Side-chain swaps in a minibinder against a TlpA family protein disulfide reductase

Target, from a Rikenellaceae bacterium (possibly one domain of the protein): MKHRLIHMLVCTLTAMSLAGCIESQDPTYEQTTRVHVGDLAPAFVVETLDDQTISLDDLRGRVVLLTFFSSACPDCHAQFEHIKSRITAFDSSKFRFLPIARNEKRATVEQFRLENGYTFDMGFDPEGEIYALYATRYVPRNYLIDSDGRAISISAEPTPAQLDALLSTITEITK

Starting binder, 67 residues: QLEEMRRAATAPPSILARLSPSSRPMFERQWRNIQLRKMRRKARRTGGRGGVTLAQVEQLAQEMEQQ

The two are predicted to dock like this:
């Protein structure tokens, strides 16, 4: 009886604290993705810094790493720094890296690429319309899309070990 | 000239045919907006000489918004 009363009192105080925390806490990465493993990746067309117009549908036959980022995002910068030398080494007939800056104009994304010395092409999504097909919140987000256009791996803010595992997966499926 | 611009700003039928019907309107808008941005940059860079003027691009943009 006393232990149950104490547990009920603690649960009540904890419930009040949790209710406050729940109301103030940010949604999880899983709650904010619109695309899940097994889904056909939503179609879009994007303009890039290298003056390409790329339809995702036209990339069928290649594995695509679709990465949403922002130029002001430290975690995005850290991800690019980790992958930059390896991501450019894949066979372009079998693989496409497609980073897309959400809610940023061409000039901002151009400056970001120049300042960091990146050599890969980048898309820009100035109204966030492409990003909104995939997620509601947070960058960086990675969608690994197979040659049939289906999402096969999804991550947000991956650790260096998770990035290495992603690169290994790309190696295995592009052999 | 204006007809060539309209053709370039129209999403390719071969791509549209591979998309679900629900995806087509957004894809068409994305394609059009990309091509209009490219045409605006060219018009500004050339001052309208030797081709596409900014007034022509804005006329096309207005016409295509009604679609």
């Amino acid at each position: 009886m006393k232990h149950r009363l104490i547990h009920m009192l603690v649960c009540t105080l904890t419930a009040m604290s949790l209710a406050g925390c729940i109301e103030s806490q940010d949604p999880t990465y899983e709650q904010t993705t619109r695309v899940h493993v097994g889904d056909l990746a939503p179609a879009f067309v994007v303009e890039t810094l290298d003056d390409q117009t790329i339809s995702l549908d036209d990339l069928r036959g290649r594995v695509v790493l679709l990465t949403f980022f922002s130029s002001a995002c430290p975690d995005c910068h850290a991800q690019f720094e980790h992958i930059k030398s390896r991501i450019t080494a894949f066979d372009s007939s079998k693989f496409r890296f497609l980073p897309i800056a959400r809610n940023e104009k061409r000039a901002t994304v151009e400056q970001f690429r120049l300042e960091n010395g990146y050599t890969f092409d980048m898309g820009f999504d100035p109204e966030g319309e492409i990003y909104a097909l995939y997620a509601t919140r947070y960058v960086p987000r990675n969608y690994l899309i197979d040659s049939d256009g289906r999402a096969i791996s999804i991550s947000a803010e991956p650790t260096p070990a998770q990035l290495d595992a992603l690169l290994s997966t790309i190696t295995e499926i592009t052999k | 000239q204006l007809e060539e611009m309209r053709r370039a700003a129209t999403a390719p039928p071969s791509i549209l045919a591979r998309l679900s019907p629900s995806s087509r309107p957004m894809f068409e808008r994305q394609w059009r907006n990309i091509q209009l941005r490219k045409m605006r940059r060219k018009a500004r860079r050339t001052g309208g000489r030797g081709g596409v003027t900014l007034a022509q691009v804005e006329q096309l943009a207005q016409e295509m918004e009604q679609q």

The target site has a strand running through Val45, Val46 and Glu47, with Ala43 and Phe44 in the loop leading into it. Thr53, Ser55, Asp57 and Asp58 lie to one side, and a stretch from Pro126 to Leu133, including Glu127 and Glu129, to the other. The binder meets this surface mainly with its third helix, helped by the second.

All structures and binding outcomes here come from computer modelling, and none is measured. Each variant is built on and compared with the reference, meaning the best design so far. Swapped residues always belong to the binder.

1. Gln30 to Phe and Arg37 to Asn, both in helix 3. Gln30 rests against target Phe44 and hydrogen-bonds to the Val45 backbone, while Arg37 forms a salt bridge with target Glu47. Predicted binding is much weaker, and the starting design remains the reference. The variant has no reliable placement on the target. Phe cannot make the side-chain hydrogen bond and Asn is short and uncharged, so either swap could be responsible.

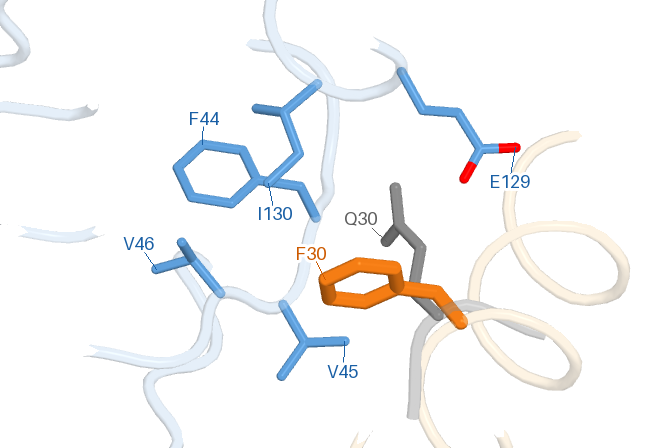
Gln30 to Phe, laid onto the reference pose near target Phe44, Val45 and Ile130, with the old side chain gray, the new one orange and target residues blue. In every panel, a dashed line is a polar contact in that particular model; only those that persist from model to model count as bonds in the text.

2. Ile15 to Tyr and Trp31 to Ile. Ile15, in helix 2, only grazes target Ser55 and Asp58, whereas Trp31 lies against target Val45 and Thr53. The pair gives far weaker predicted binding and is dropped. No dependable pose emerges. Ile may cover too little of the surface that the broad indole ring covers, or Tyr may crowd the edge of the site.

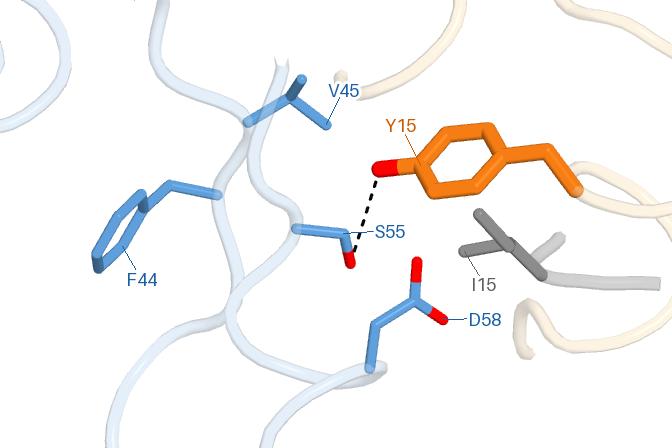
Ile15 to Tyr, with target Phe44, Val45, Ser55 and Asp58.

3. Ile15 to Lys and Ser23 to Asp. Ile15 has its light contact with target Ser55 and Asp58, and Ser23, in helix 3, has no lasting partner on the target. Predicted binding is stronger, so this becomes the reference. Lys15 forms a salt bridge with target Asp58, Asp23 brushes target Ala43, and binder Arg41 now leans on target Arg106. A positive charge plausibly suits this acidic corner better than a hydrocarbon, though Asp23 may share the credit.

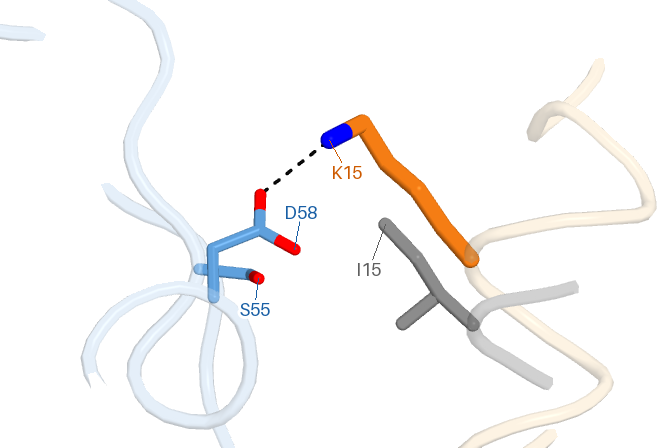
Ile15 to Lys beside target Ser55 and Asp58.

4. Lys15 to Ile and Gln35 to Asn. Lys15 pairs with target Asp58, and Gln35 just reaches target Thr53. The prediction is for much weaker binding, and the reference stands. The model cannot place this variant with confidence. Losing the salt bridge probably matters, but the starting design docks with Ile15, so the shorter Asn35 or the combination may also contribute.

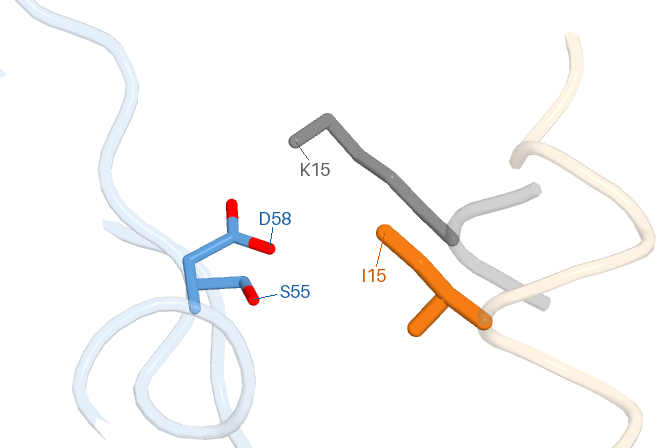
Lys15 to Ile, with target Ser55 and Asp58.

5. Met26 to Ser and Glu28 to Arg, both in helix 3. Met26 sits against target Leu133, and Glu28 makes no consistent target contact. Here predicted binding is stronger, and both swaps carry forward in the new reference. Ser26 only skims Leu133, and Arg28 also stays clear of the target. Binder Asp23 settles against target Ala43 and binder Gln30 against target Ile130, while the binder's Trp31 and Arg41 lose touch with target Thr53 and Arg106, respectively. A smaller residue 26 may let the helix reseat, and Arg28 may improve the overall charge match with an acidic site.

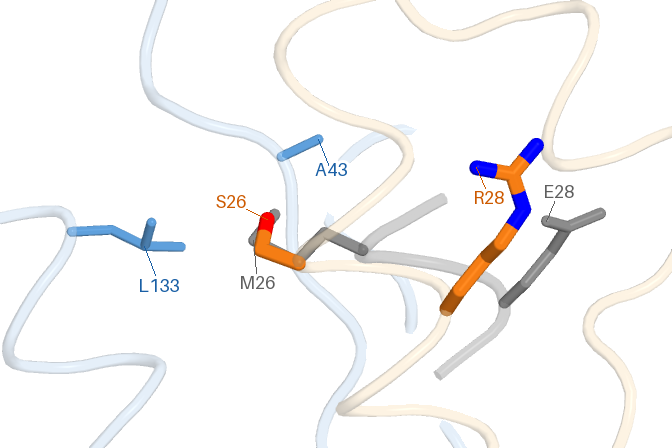
Met26 to Ser and Glu28 to Arg, with target Ala43 and Leu133.

6. Phe27 to Met and Asn33 to Gly. Phe27 nestles against target Phe44, Val45 and Ser55, and Asn33 against target Glu127. Modelled binding is far weaker, so neither swap is kept. There is no trustworthy pose to inspect. Flexible Met may fill the space less well than a flat ring, and Gly tends to destabilize a helix.

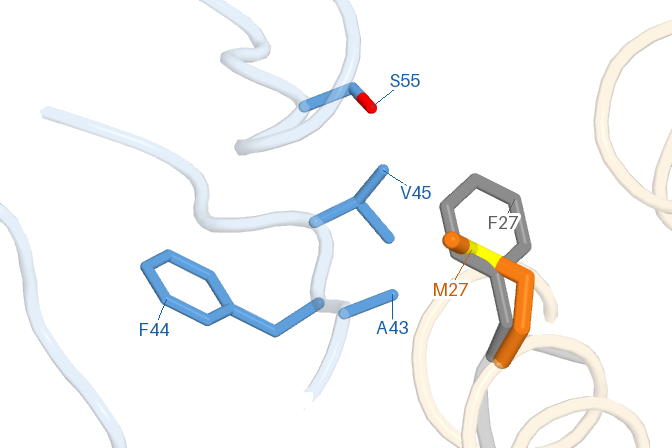
Phe27 to Met among target Ala43, Phe44, Val45 and Ser55.

7. Leu2 to Met and Ala8 to Arg. Both lie in helix 1, with no regular contact with the target. Predicted binding is about the same, and the reference is retained. The new side chains find no partners either, which probably explains why even an added positive charge makes little difference here.

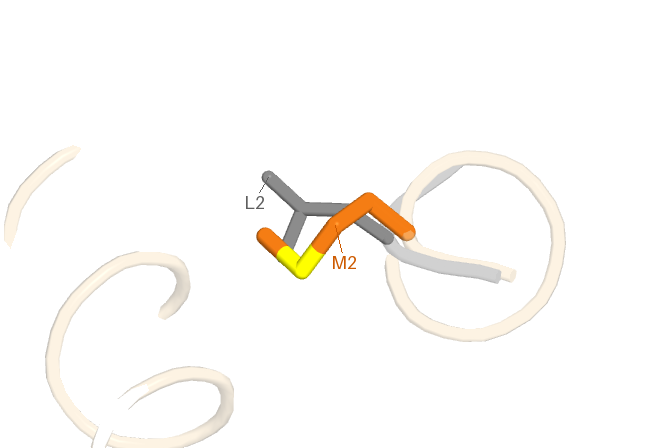
Leu2 to Met, with no target residue near enough to draw.

8. Ser20 to Pro and Glu65 to Ala. Ser20 is in the loop before helix 3 and Glu65 is in helix 4, and neither normally touches the target. The variant leaves predicted binding essentially unchanged and is not adopted. Pro20 grazes target Leu40, Ala65 stays out of contact, and binder Asp23 gains a hydrogen bond to the backbone of target Ala43. These peripheral additions apparently amount to little.

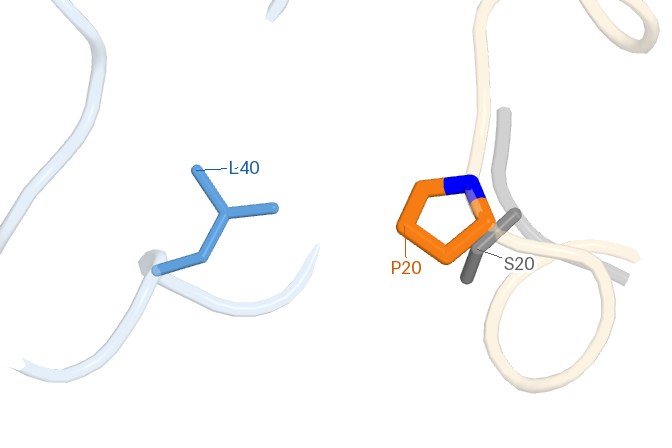
Ser20 to Pro near target Leu40.

9. Leu19 to Val and Gln30 to Arg. Leu19, in that same loop, rests on target Ala43 and Asp57. Gln30 touches target Phe44 and Ile130 and keeps its hydrogen bond to the Val45 backbone. Much weaker binding is predicted, and the reference holds. The docking becomes uncertain. Val may fall short of Leu's partners, while Arg may be too long to reproduce the glutamine's fit against the strand.

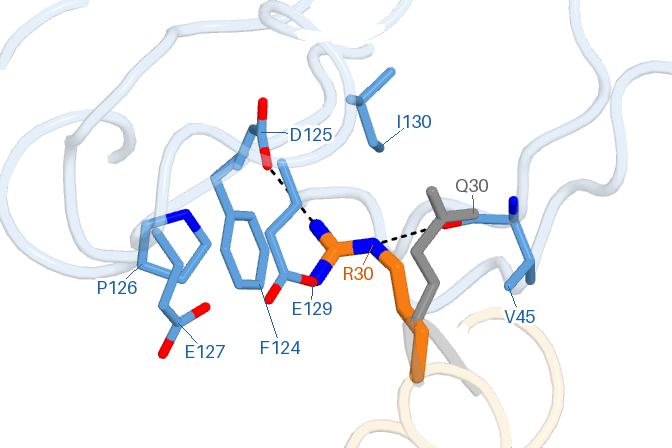
Gln30 to Arg, with target Val45, Phe124, Glu127, Glu129 and Ile130.

10. Lys15 to Ile and Asn33 to Lys. The old residues provide the salt bridge to target Asp58 and a contact with target Glu127, respectively. Predicted binding is far weaker, and the variant is set aside. Lys33 does form salt bridges with target Glu127 and Glu129, but Ile15 merely brushes target Ser55 and Asp58. Binder Arg37 also loses its bridge to Glu127, and binder Gln30 its contact with target Ile130. Lys33 may be competing with Arg37, so its new pairings come at a cost.

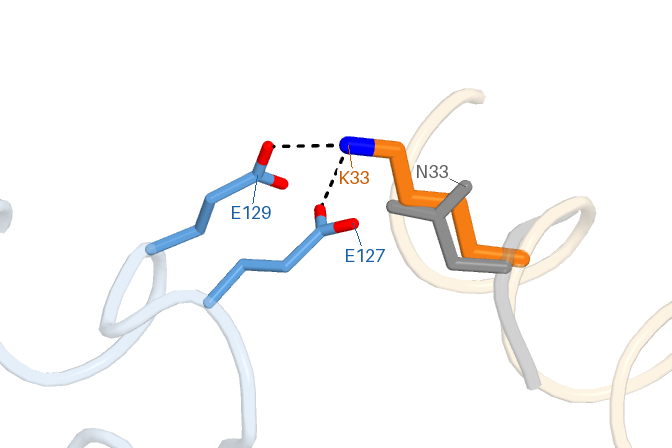
Asn33 to Lys beside target Glu127 and Glu129.

11. Leu19 to Val and Phe27 to His. Leu19 contacts target Ala43 and Asp57, and Phe27 covers target Phe44, Val45 and Ser55. Together the swaps make predicted binding much weaker, leaving the reference in place. No convincing pose is found. His keeps a ring but is smaller and more polar, probably a poor match for this greasy patch, although the shortened residue 19 could matter as much.

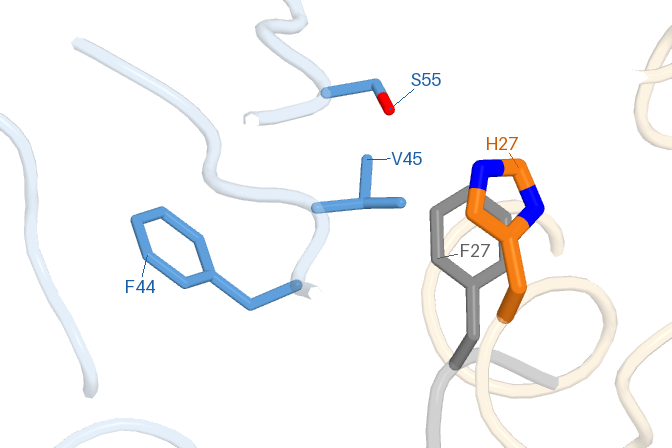
Phe27 to His, with target Phe44, Val45 and Ser55.

12. Arg29 to Ile and Arg37 to Lys. Arg29 pairs with target Glu129, while Arg37 bridges target Glu47 and Glu127 and lies against Pro126. Computed binding comes out far weaker, and both arginines stay. The variant's position on the target is unresolved. Ile removes a charge outright. Lys keeps one, but may not span the glutamates as arginine's broad guanidinium group can.

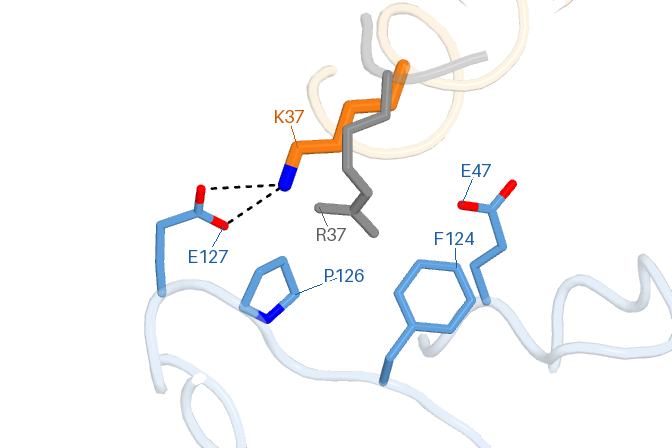
Arg37 to Lys among target Glu47, Phe124, Pro126 and Glu127.

13. Gln30 to Leu and Lys38 to Asn. Gln30 binds the target's Val45 backbone beside Phe44 and Ile130, and Lys38 runs along target Glu47 and hydrogen-bonds to Thr53. Predicted binding is much weaker, so the reference continues. No pose can be relied on. Leu is close to Gln in size but cannot hydrogen-bond through its side chain, and Asn probably lacks the reach of Lys.

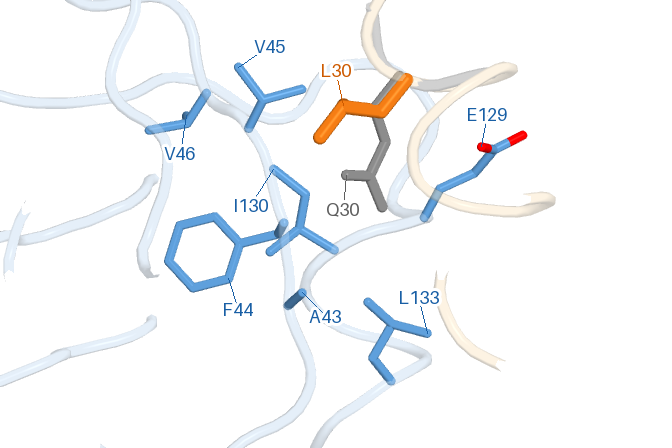
Gln30 to Leu, laid onto the reference pose near target Phe44, Val45, Ile130 and Leu133.

14. Lys15 to Gln and Ile34 to Gln. Lys15 pairs with target Asp58, and Ile34 sits on the target strand at Val45, Val46 and Glu47. The result is far weaker predicted binding, and the swaps are discarded. The binder takes a different pose, with Gln15 out of contact and Gln34 grazing target Pro74. Losing a charge pair and a central hydrophobic contact together probably leaves too little to favor the original site.

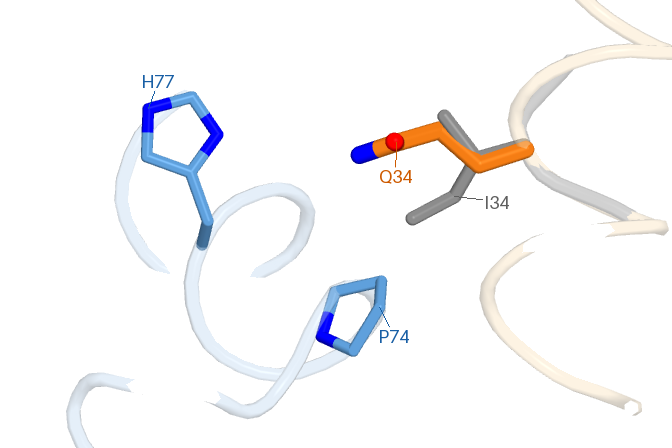
Ile34 to Gln near target Pro74 and His77, with the reference binder laid onto the new pose.

15. Asn33 to Pro and Lys38 to Gln. Asn33 touches target Glu127, and Lys38 contacts target Glu47 and Thr53. Binding is predicted to be much weaker, and the reference is unchanged. The model finds no settled arrangement. Proline breaks backbone hydrogen bonding and probably distorts the main binding helix, while Gln38 removes a positive charge beside a glutamate.

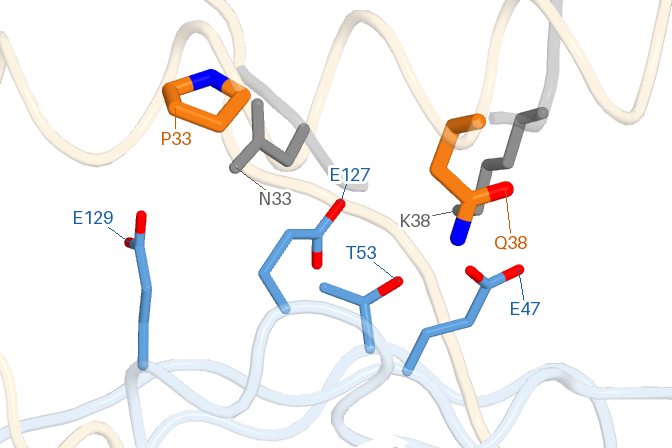
Lys38 to Gln and Asn33 to Pro, laid onto the reference pose with target Glu47, Thr53, Glu127 and Glu129.

16. Leu19 to Lys and Arg37 to His. Leu19 lies against target Ala43 and Asp57, and Arg37 links target Glu47 and Glu127 next to Pro126. This variant's predicted binding is far weaker, and it goes no further. Its placement is too uncertain to show contacts. His is shorter than Arg and mostly neutral, so it probably cannot sustain those salt bridges, and Lys19 may give up useful nonpolar packing.

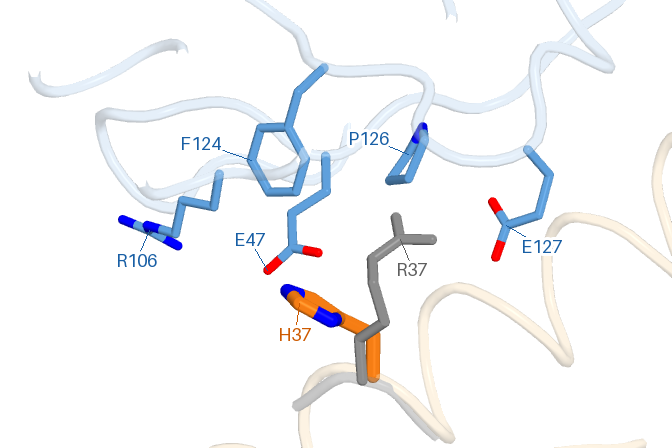
Arg37 to His, laid onto the reference pose near target Glu47, Arg106, Pro126 and Glu127.

17. Arg18 to Glu and Ser26 to Ala. Arg18, in helix 2, forms a salt bridge with target Asp58, and Ser26 lightly touches target Leu133. Predicted binding is weaker, and the reference is kept. Glu18 only brushes target Asp57, and Ala26 has no steady partner. Putting a negative charge beside the aspartates is the likelier cause, though it is not tested alone.

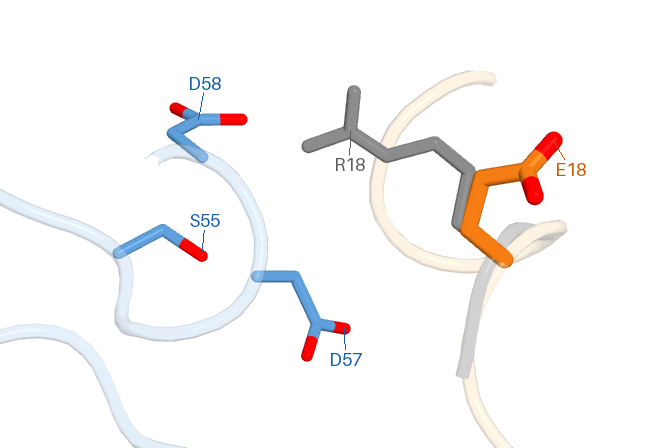
Arg18 to Glu beside target Ser55, Asp57 and Asp58.

18. Lys15 to Ile and Asn33 to Arg. Again the old residues meet target Asp58 and Glu127, respectively. Predicted binding is much weaker, so the reference stays. Arg33 rests on Glu127 and forms a salt bridge with target Glu129, but Ile15 is out of contact and binder Lys38 no longer lies along target Glu47. As in variant 10, a new charge pair at position 33 apparently cannot offset the losses elsewhere.

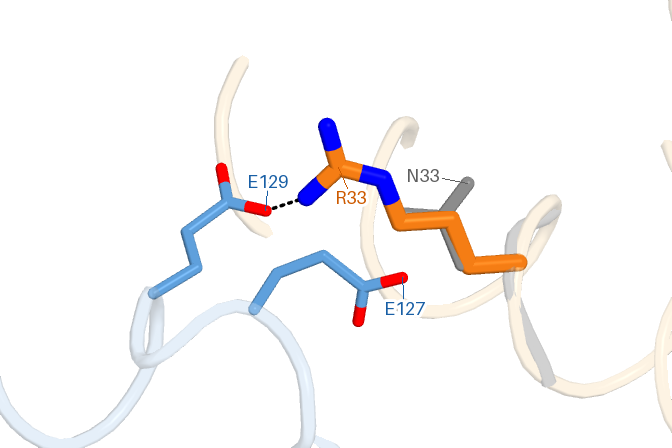
Asn33 to Arg, with target Glu127 and Glu129.

The best design overall is variant 5, which carries Ile15 to Lys, Ser23 to Asp, Met26 to Ser and Glu28 to Arg. Its predicted binding is much stronger than the starting design's, and its interface is modelled with confidence.

Final binder: QLEEMRRAATAPPSKLARLSPSDRPSFRRQWRNIQLRKMRRKARRTGGRGGVTLAQVEQLAQEMEQQ

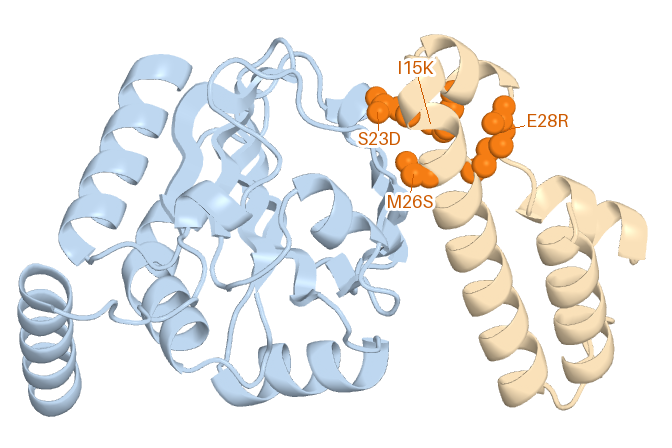
The whole final complex, with the target pale blue, the binder pale orange and side chains that differ from the start as orange spheres.

For this target, the predictions favor a largely hydrophobic center ringed by positive charge, though every swap comes paired, so individual roles are inferred. In the center, binder Phe27, Trp31 and Ile34 supply aromatic or branched side chains around target Val45, with Leu19 against target Ala43. Binder Gln30 adds an amide that hydrogen-bonds to the target's backbone.

Around the rim, the favored binder has Lys15 and Arg18 for target Asp58, Arg29 for Glu129, Arg37 for Glu47 and Glu127, and Lys38 and Arg41 by Glu47. It also keeps Asn33 and the combination of Asp23, a small Ser26 and Arg28, while positions 2, 8, 20 and 65 look tolerant.

The predictions argue against shrinking the central hydrophobic residues or making them polar, replacing Gln30, putting Gly or Pro in the middle of helix 3, or facing the target's aspartates with an acid. They also disfavor giving up the charge at position 15 in exchange for one at 33.